# Designing a minibinder against mRNA interferase EndoA

Target, mRNA interferase EndoA from Planctomycetota (possibly a single domain): MNVKRGDVVLVPFPFAGGGGVKRRPALVVQSDHNNSRLANTILAQITTRIRFVANEPTQLLLELSSHAGKQSGLLHDSAVSYENLITVLQADVVRVIGTLPDDTMLQINDCLKAALSLD

Starting binder, 72 residues: SLQEILEKAGETGDFNVMLEILRYLKAKYGDKMTKEEINELADLMVKYLQTGDEKYREAFFKIAKEIDEKYN

The site includes a helical stretch of the target from Asn109 to Leu118, the adjoining Asp119, a loop and helix from Val29 to Arg37, and a patch around Ile42 and Leu85 to Thr87. The binder meets it mainly with helices 2 and 3. All structures and outcomes here are computed predictions, untested in the laboratory. Each variant is built on and compared with the current lead, initially the starting design.

## The rim of the site and the Ser31 loop

Changing lysine 26 to asparagine and glutamine 50 to tyrosine gives a variant that is predicted to bind worse. On helix 2, Lys26 hydrogen bonds to the backbone of target Leu116 and Leu118, whereas the shorter asparagine bonds to that of Asp119. On helix 3, Tyr50 still lies against target Arg5 but lacks the glutamine's hydrogen bond to Asn109. Either mutation could be responsible.

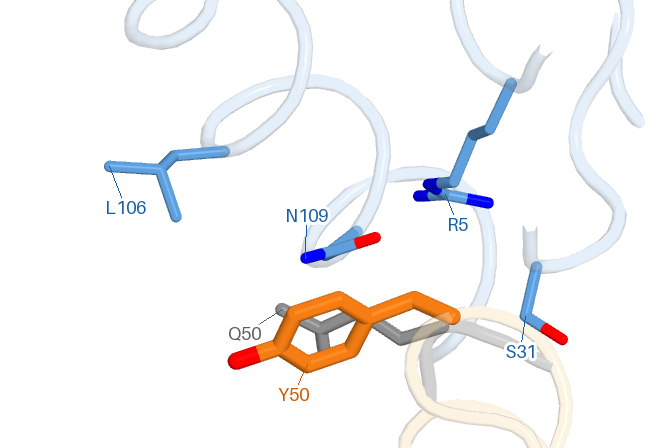
Glutamine 50 to tyrosine near target Arg5, Ser31 and Asn109, with the old side chain in gray, the new one in orange and target residues in blue. The close-ups each come from a single predicted structure, whose polar contacts are dashed; a bond that most other predictions lack is treated as absent in the text.

Glycine 52 to arginine is far inferior by the score. Gly52, in the loop after helix 3, makes a backbone hydrogen bond to target Ser31. The variant has no reliable pose, so its contacts are unknown; the loop may need glycine's small size or flexibility.

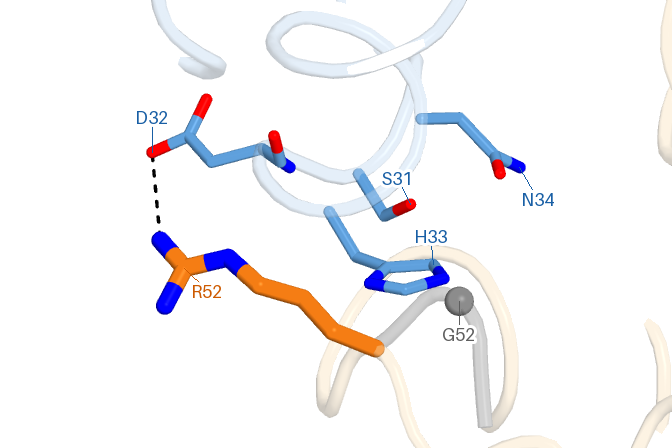
Glycine 52 to arginine, beside target Ser31 to Asn34.

With leucine 19 to arginine, the design is predicted to bind better and becomes the current lead. Leu19, on helix 2, only grazes target Leu116, while arginine hydrogen bonds to the backbone of target Leu85 and forms a salt bridge with Asp119. A long, positive side chain appears to suit this acidic edge. Nearby, binder Arg23 also pairs with Asp119, Phe15 replaces Leu22 against target Leu116, and Lys26 shifts a backbone bond from target Leu118 to Ser117.

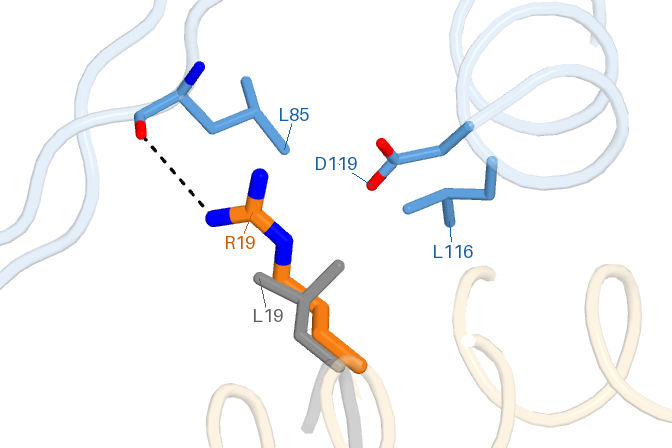
Leucine 19 to arginine, with target Leu85, Leu116 and Asp119.

## The face of helix 3

Mutating leucine 49 to asparagine makes predicted binding much worse. Leu49 nestles among target Val29, Gln30, Ile42 and Leu112. Asparagine keeps the backbone bond to target Ser31 and adds a hydrogen bond to the backbone of Val29, but loses the packing. The new bond apparently cannot replace a buried hydrophobic side chain.

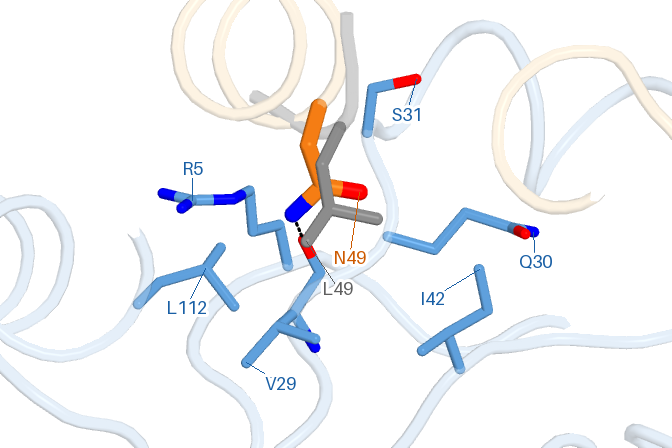
Leucine 49 to asparagine, among target Val29, Gln30, Ser31, Ile42 and Leu112.

Aspartate 43 to asparagine, paired with valine 46 to leucine, is inferior by the score. Both original residues rest against target Lys113. Afterward, Asn43 hardly reaches it, and Leu46 retains only target Asn109 and Leu112. Removing a negative charge near the lysine may matter, as may the altered shape at position 46.

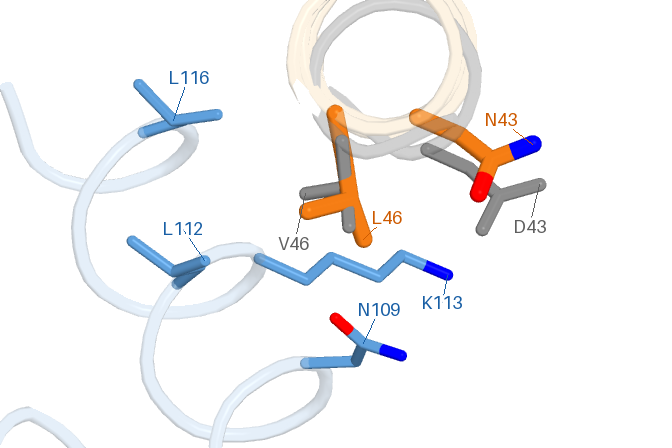
Aspartate 43 to asparagine and valine 46 to leucine, facing target Asn109, Leu112 and Lys113.

## Around Asp119, Ser31 and Thr87

A variant combining arginine 23 to alanine with glycine 52 to aspartate is predicted to bind much worse. Asp52 hydrogen bonds to target Ser31 and touches His33, but Ala23 makes no lasting contact, and the salt bridges from binder positions 19 and 23 to target Asp119 disappear. The lost charge pairing cannot be separated from possible strain in the binder's loop.

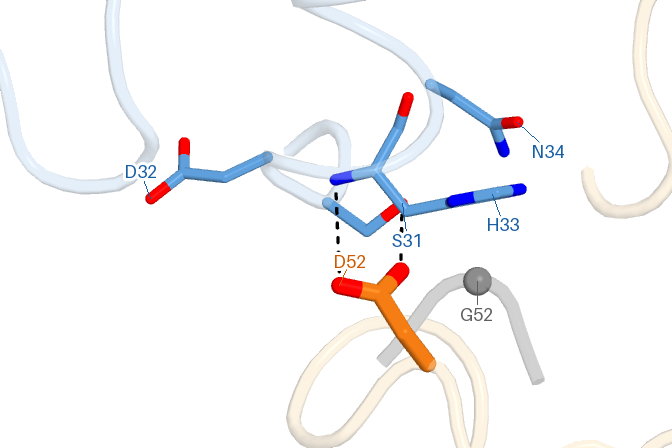
Glycine 52 to aspartate, next to target Ser31 and His33.

Asparagine 16 to leucine together with arginine 23 to tyrosine is inferior to the current lead by the score. On helix 2, Leu16 trades a hydrogen bond with target Thr87 for packing against it. Tyr23 finds no steady partner, and the salt bridges to target Asp119 again vanish, which plausibly contributes.

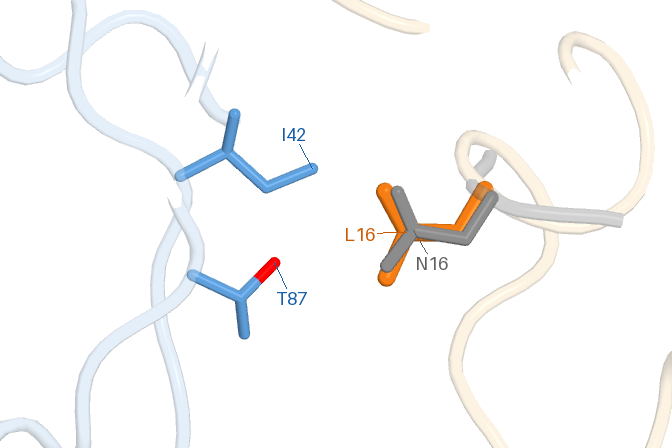
Asparagine 16 to leucine, near target Ile42 and Thr87.

## Leu112 and the target helix around it

Leucine 49 to histidine leaves the design far inferior by the score. The variant cannot be placed confidently on the target. A polar ring is probably a poor match for the largely hydrophobic pocket that leucine fills.

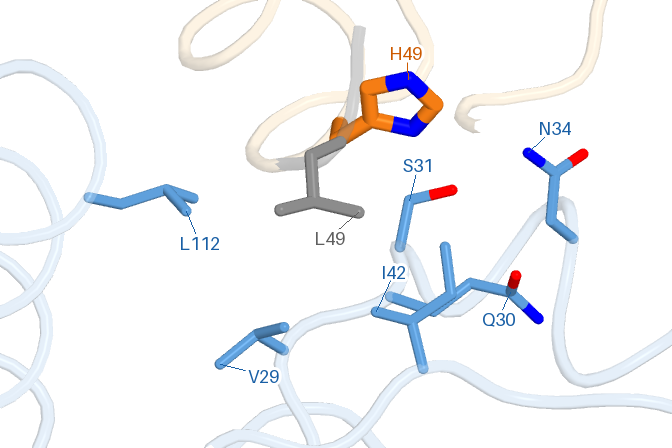
Leucine 49 to histidine, with target Val29, Ser31, Ile42 and Leu112.

Predicted binding is much worse with isoleucine 38 to serine plus valine 46 to glutamate. In the current lead, Ile38 lies against target Ser117, and Val46 against Asn109, Leu112 and Lys113. No dependable pose emerges for the variant, so the loss of nonpolar packing along helix 3 is only a likely cause.

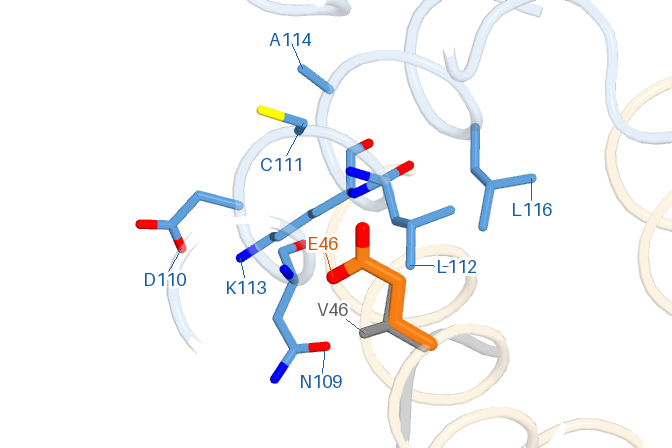
Valine 46 to glutamate, laid onto the current lead's pose near target Asn109, Leu112 and Lys113.

## The Leu85 patch and the edges of the interface

Asparagine 16 to methionine with glutamine 50 to alanine is superior by the score, and both mutations join Arg19 in the current lead. Met16 gives up the hydrogen bond to target Thr87 and settles against Leu85 and Ile86, a natural fit for a flexible, nonpolar chain. Ala50 loses the hydrogen bond to target Asn109 and only brushes that residue, Arg5 and Ser31. Added packing, reduced crowding or both could explain the gain.

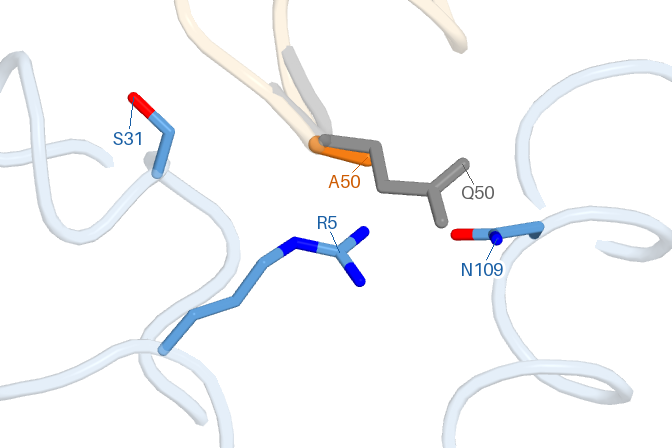
Glutamine 50 to alanine, near target Arg5, Ser31 and Asn109.

The mutation of leucine 22 to tyrosine yields a design predicted to bind worse. Leu22, on helix 2, scarcely meets target Leu116, whereas tyrosine leans on it and hydrogen bonds to its backbone. However, binder Lys26 loses its own bond to that backbone, so the new interaction may simply displace a useful one.

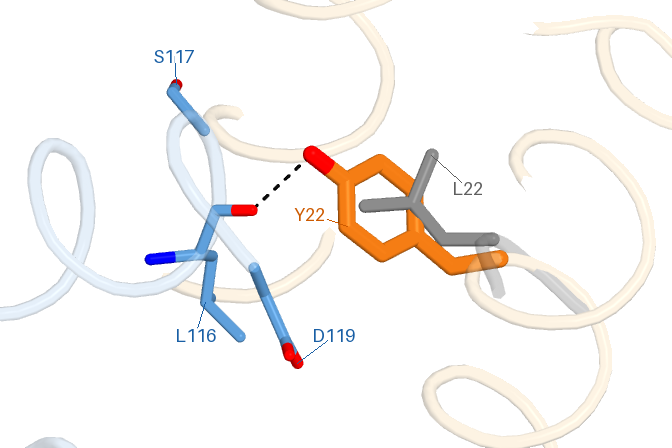
Leucine 22 to tyrosine, beside target Leu116, Ser117 and Asp119.

Leucine 2 to phenylalanine is about level by the score and is not carried forward. Neither side chain at this helix 1 position makes sustained contact with the target. The salt bridge from binder Glu54 to target Arg37 drops out without an evident penalty.

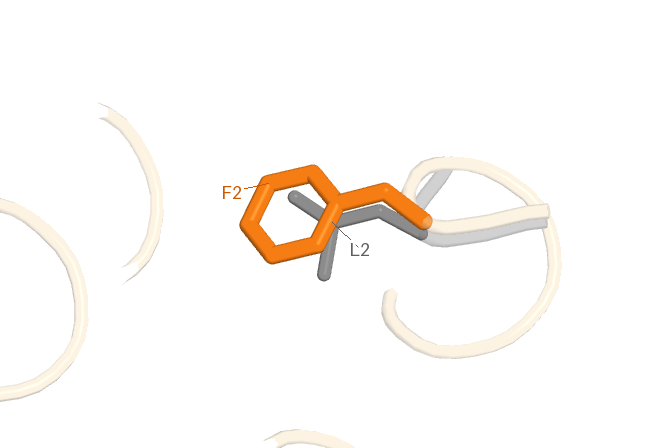
Leucine 2 to phenylalanine, with no target residue close enough to draw.

## The end of helix 3 and its loop

Changing glycine 52 to leucine is predicted to make binding much worse. Where glycine bonds through its backbone to target Ser31, leucine gives no trustworthy pose. Positive, negative and nonpolar replacements have all fared badly (aspartate alongside another mutation), suggesting that the loop needs a backbone shape or close approach that glycine allows.

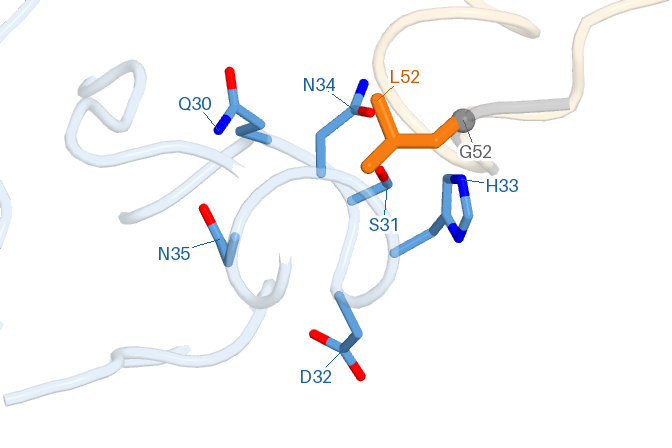
Glycine 52 to leucine, laid onto the current lead's pose beside target Gln30 to Asn35.

Alanine 50 to glutamine with threonine 51 to serine is far inferior by the score. Gln50 regains its contact with target Arg5 and its hydrogen bond to Asn109, while Ser51, like threonine, only skims target Ser31 and His33. These contacts do not explain the drop, and neither mutation is tested alone.

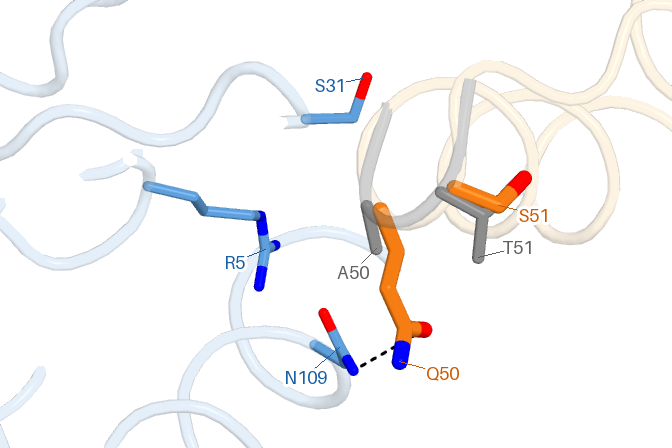
Alanine 50 to glutamine and threonine 51 to serine, near target Arg5, Ser31 and Asn109.

Leucine 49 to asparagine, now in the lead carrying Met16 and Ala50, is again predicted to bind much worse. Asn49 bonds to the backbone of target Val29 and Ser31 and touches Leu112, but leucine's packing with Val29, Gln30 and Ile42 is gone. Binder Gly52 and Glu54 also lose their links to target Ser31 and Arg37, respectively.

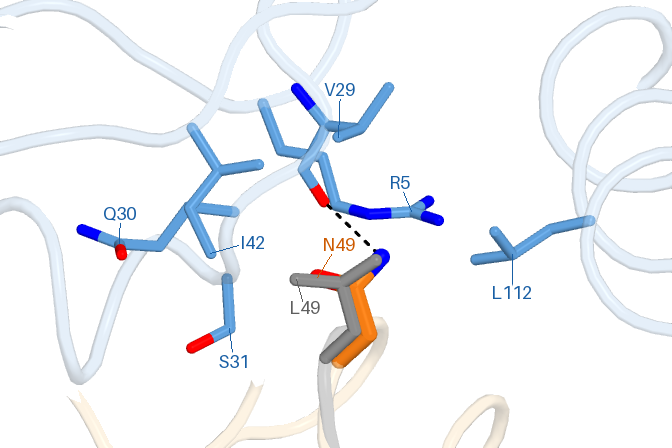
Leucine 49 to asparagine, surrounded by target Val29, Gln30, Ile42 and Leu112.

## Opposite Ile86 and Arg5

By the score, methionine 16 to serine is inferior. Methionine reaches target Leu85 and Ile86, while serine holds no stable contact, presumably because it is too short and polar for this patch.

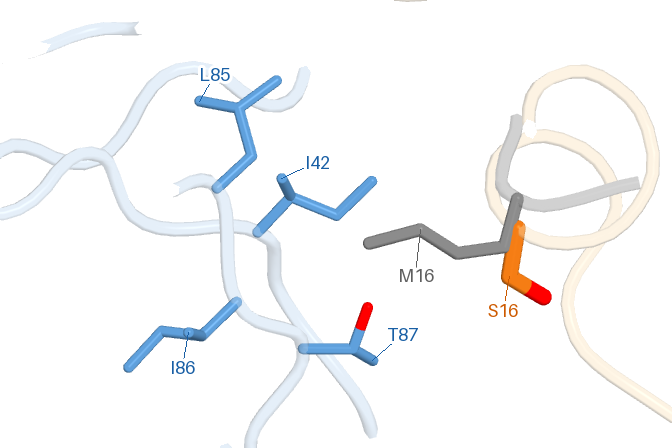
Methionine 16 to serine, facing target Leu85, Ile86 and Thr87.

With alanine 50 to leucine, the design is predicted to bind much worse. Leucine presses against target Arg5, which alanine hardly meets, so lost contacts do not account for the result. Along with the tyrosine and glutamine variants, it suggests that larger side chains are unwelcome here.

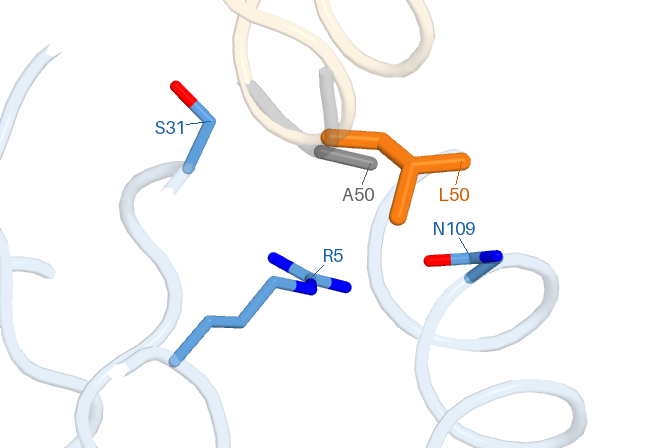
Alanine 50 to leucine, with target Arg5, Ser31 and Asn109.

## The interface as a whole

The best design carries leucine 19 to arginine, asparagine 16 to methionine and glutamine 50 to alanine. It is far superior to the start by the score, and its interface is predicted with confidence.

Final sequence: SLQEILEKAGETGDFMVMREILRYLKAKYGDKMTKEEINELADLMVKYLATGDEKYREAFFKIAKEIDEKYN

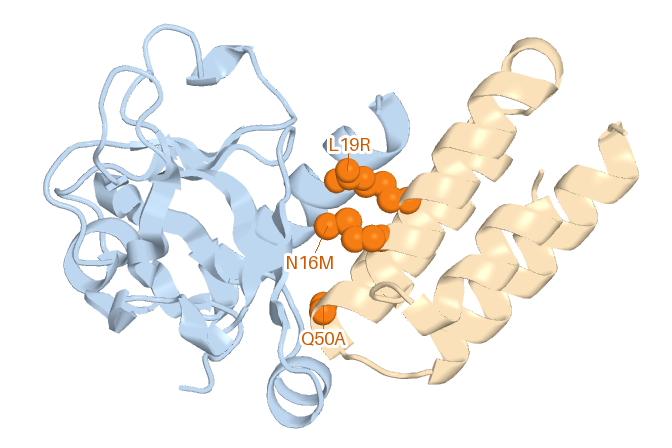
The final complex, with the target in pale blue, the binder in pale orange and side chains that differ from the start as orange spheres.

The predictions favor a hydrophobic center: binder Leu49 in the pocket formed by target Val29, Ile42 and Leu112, binder Val46 against the target helix, and binder Phe15, Ala42 and Met45 around target Leu116. Beside this center they favor a long, nonpolar side chain such as methionine at binder position 16, a small one at 50 and glycine at 52.

Near target Asp119, they favor positive residues at binder positions 19, 23 and 26. Arg23 and Lys26 engage that end of the target in the final model, although Arg19 is no longer among the main contacts. Binder Asn39, Asp43, Tyr48 and Glu54 add polar links whose individual worth is not isolated.

The changes to avoid, according to these predictions, are polar residues at binder position 49, bulk at 50, replacement of Gly52, serine at 16 and tyrosine at 22. An added hydrogen bond is no sure gain when it costs packing or displaces an existing bond.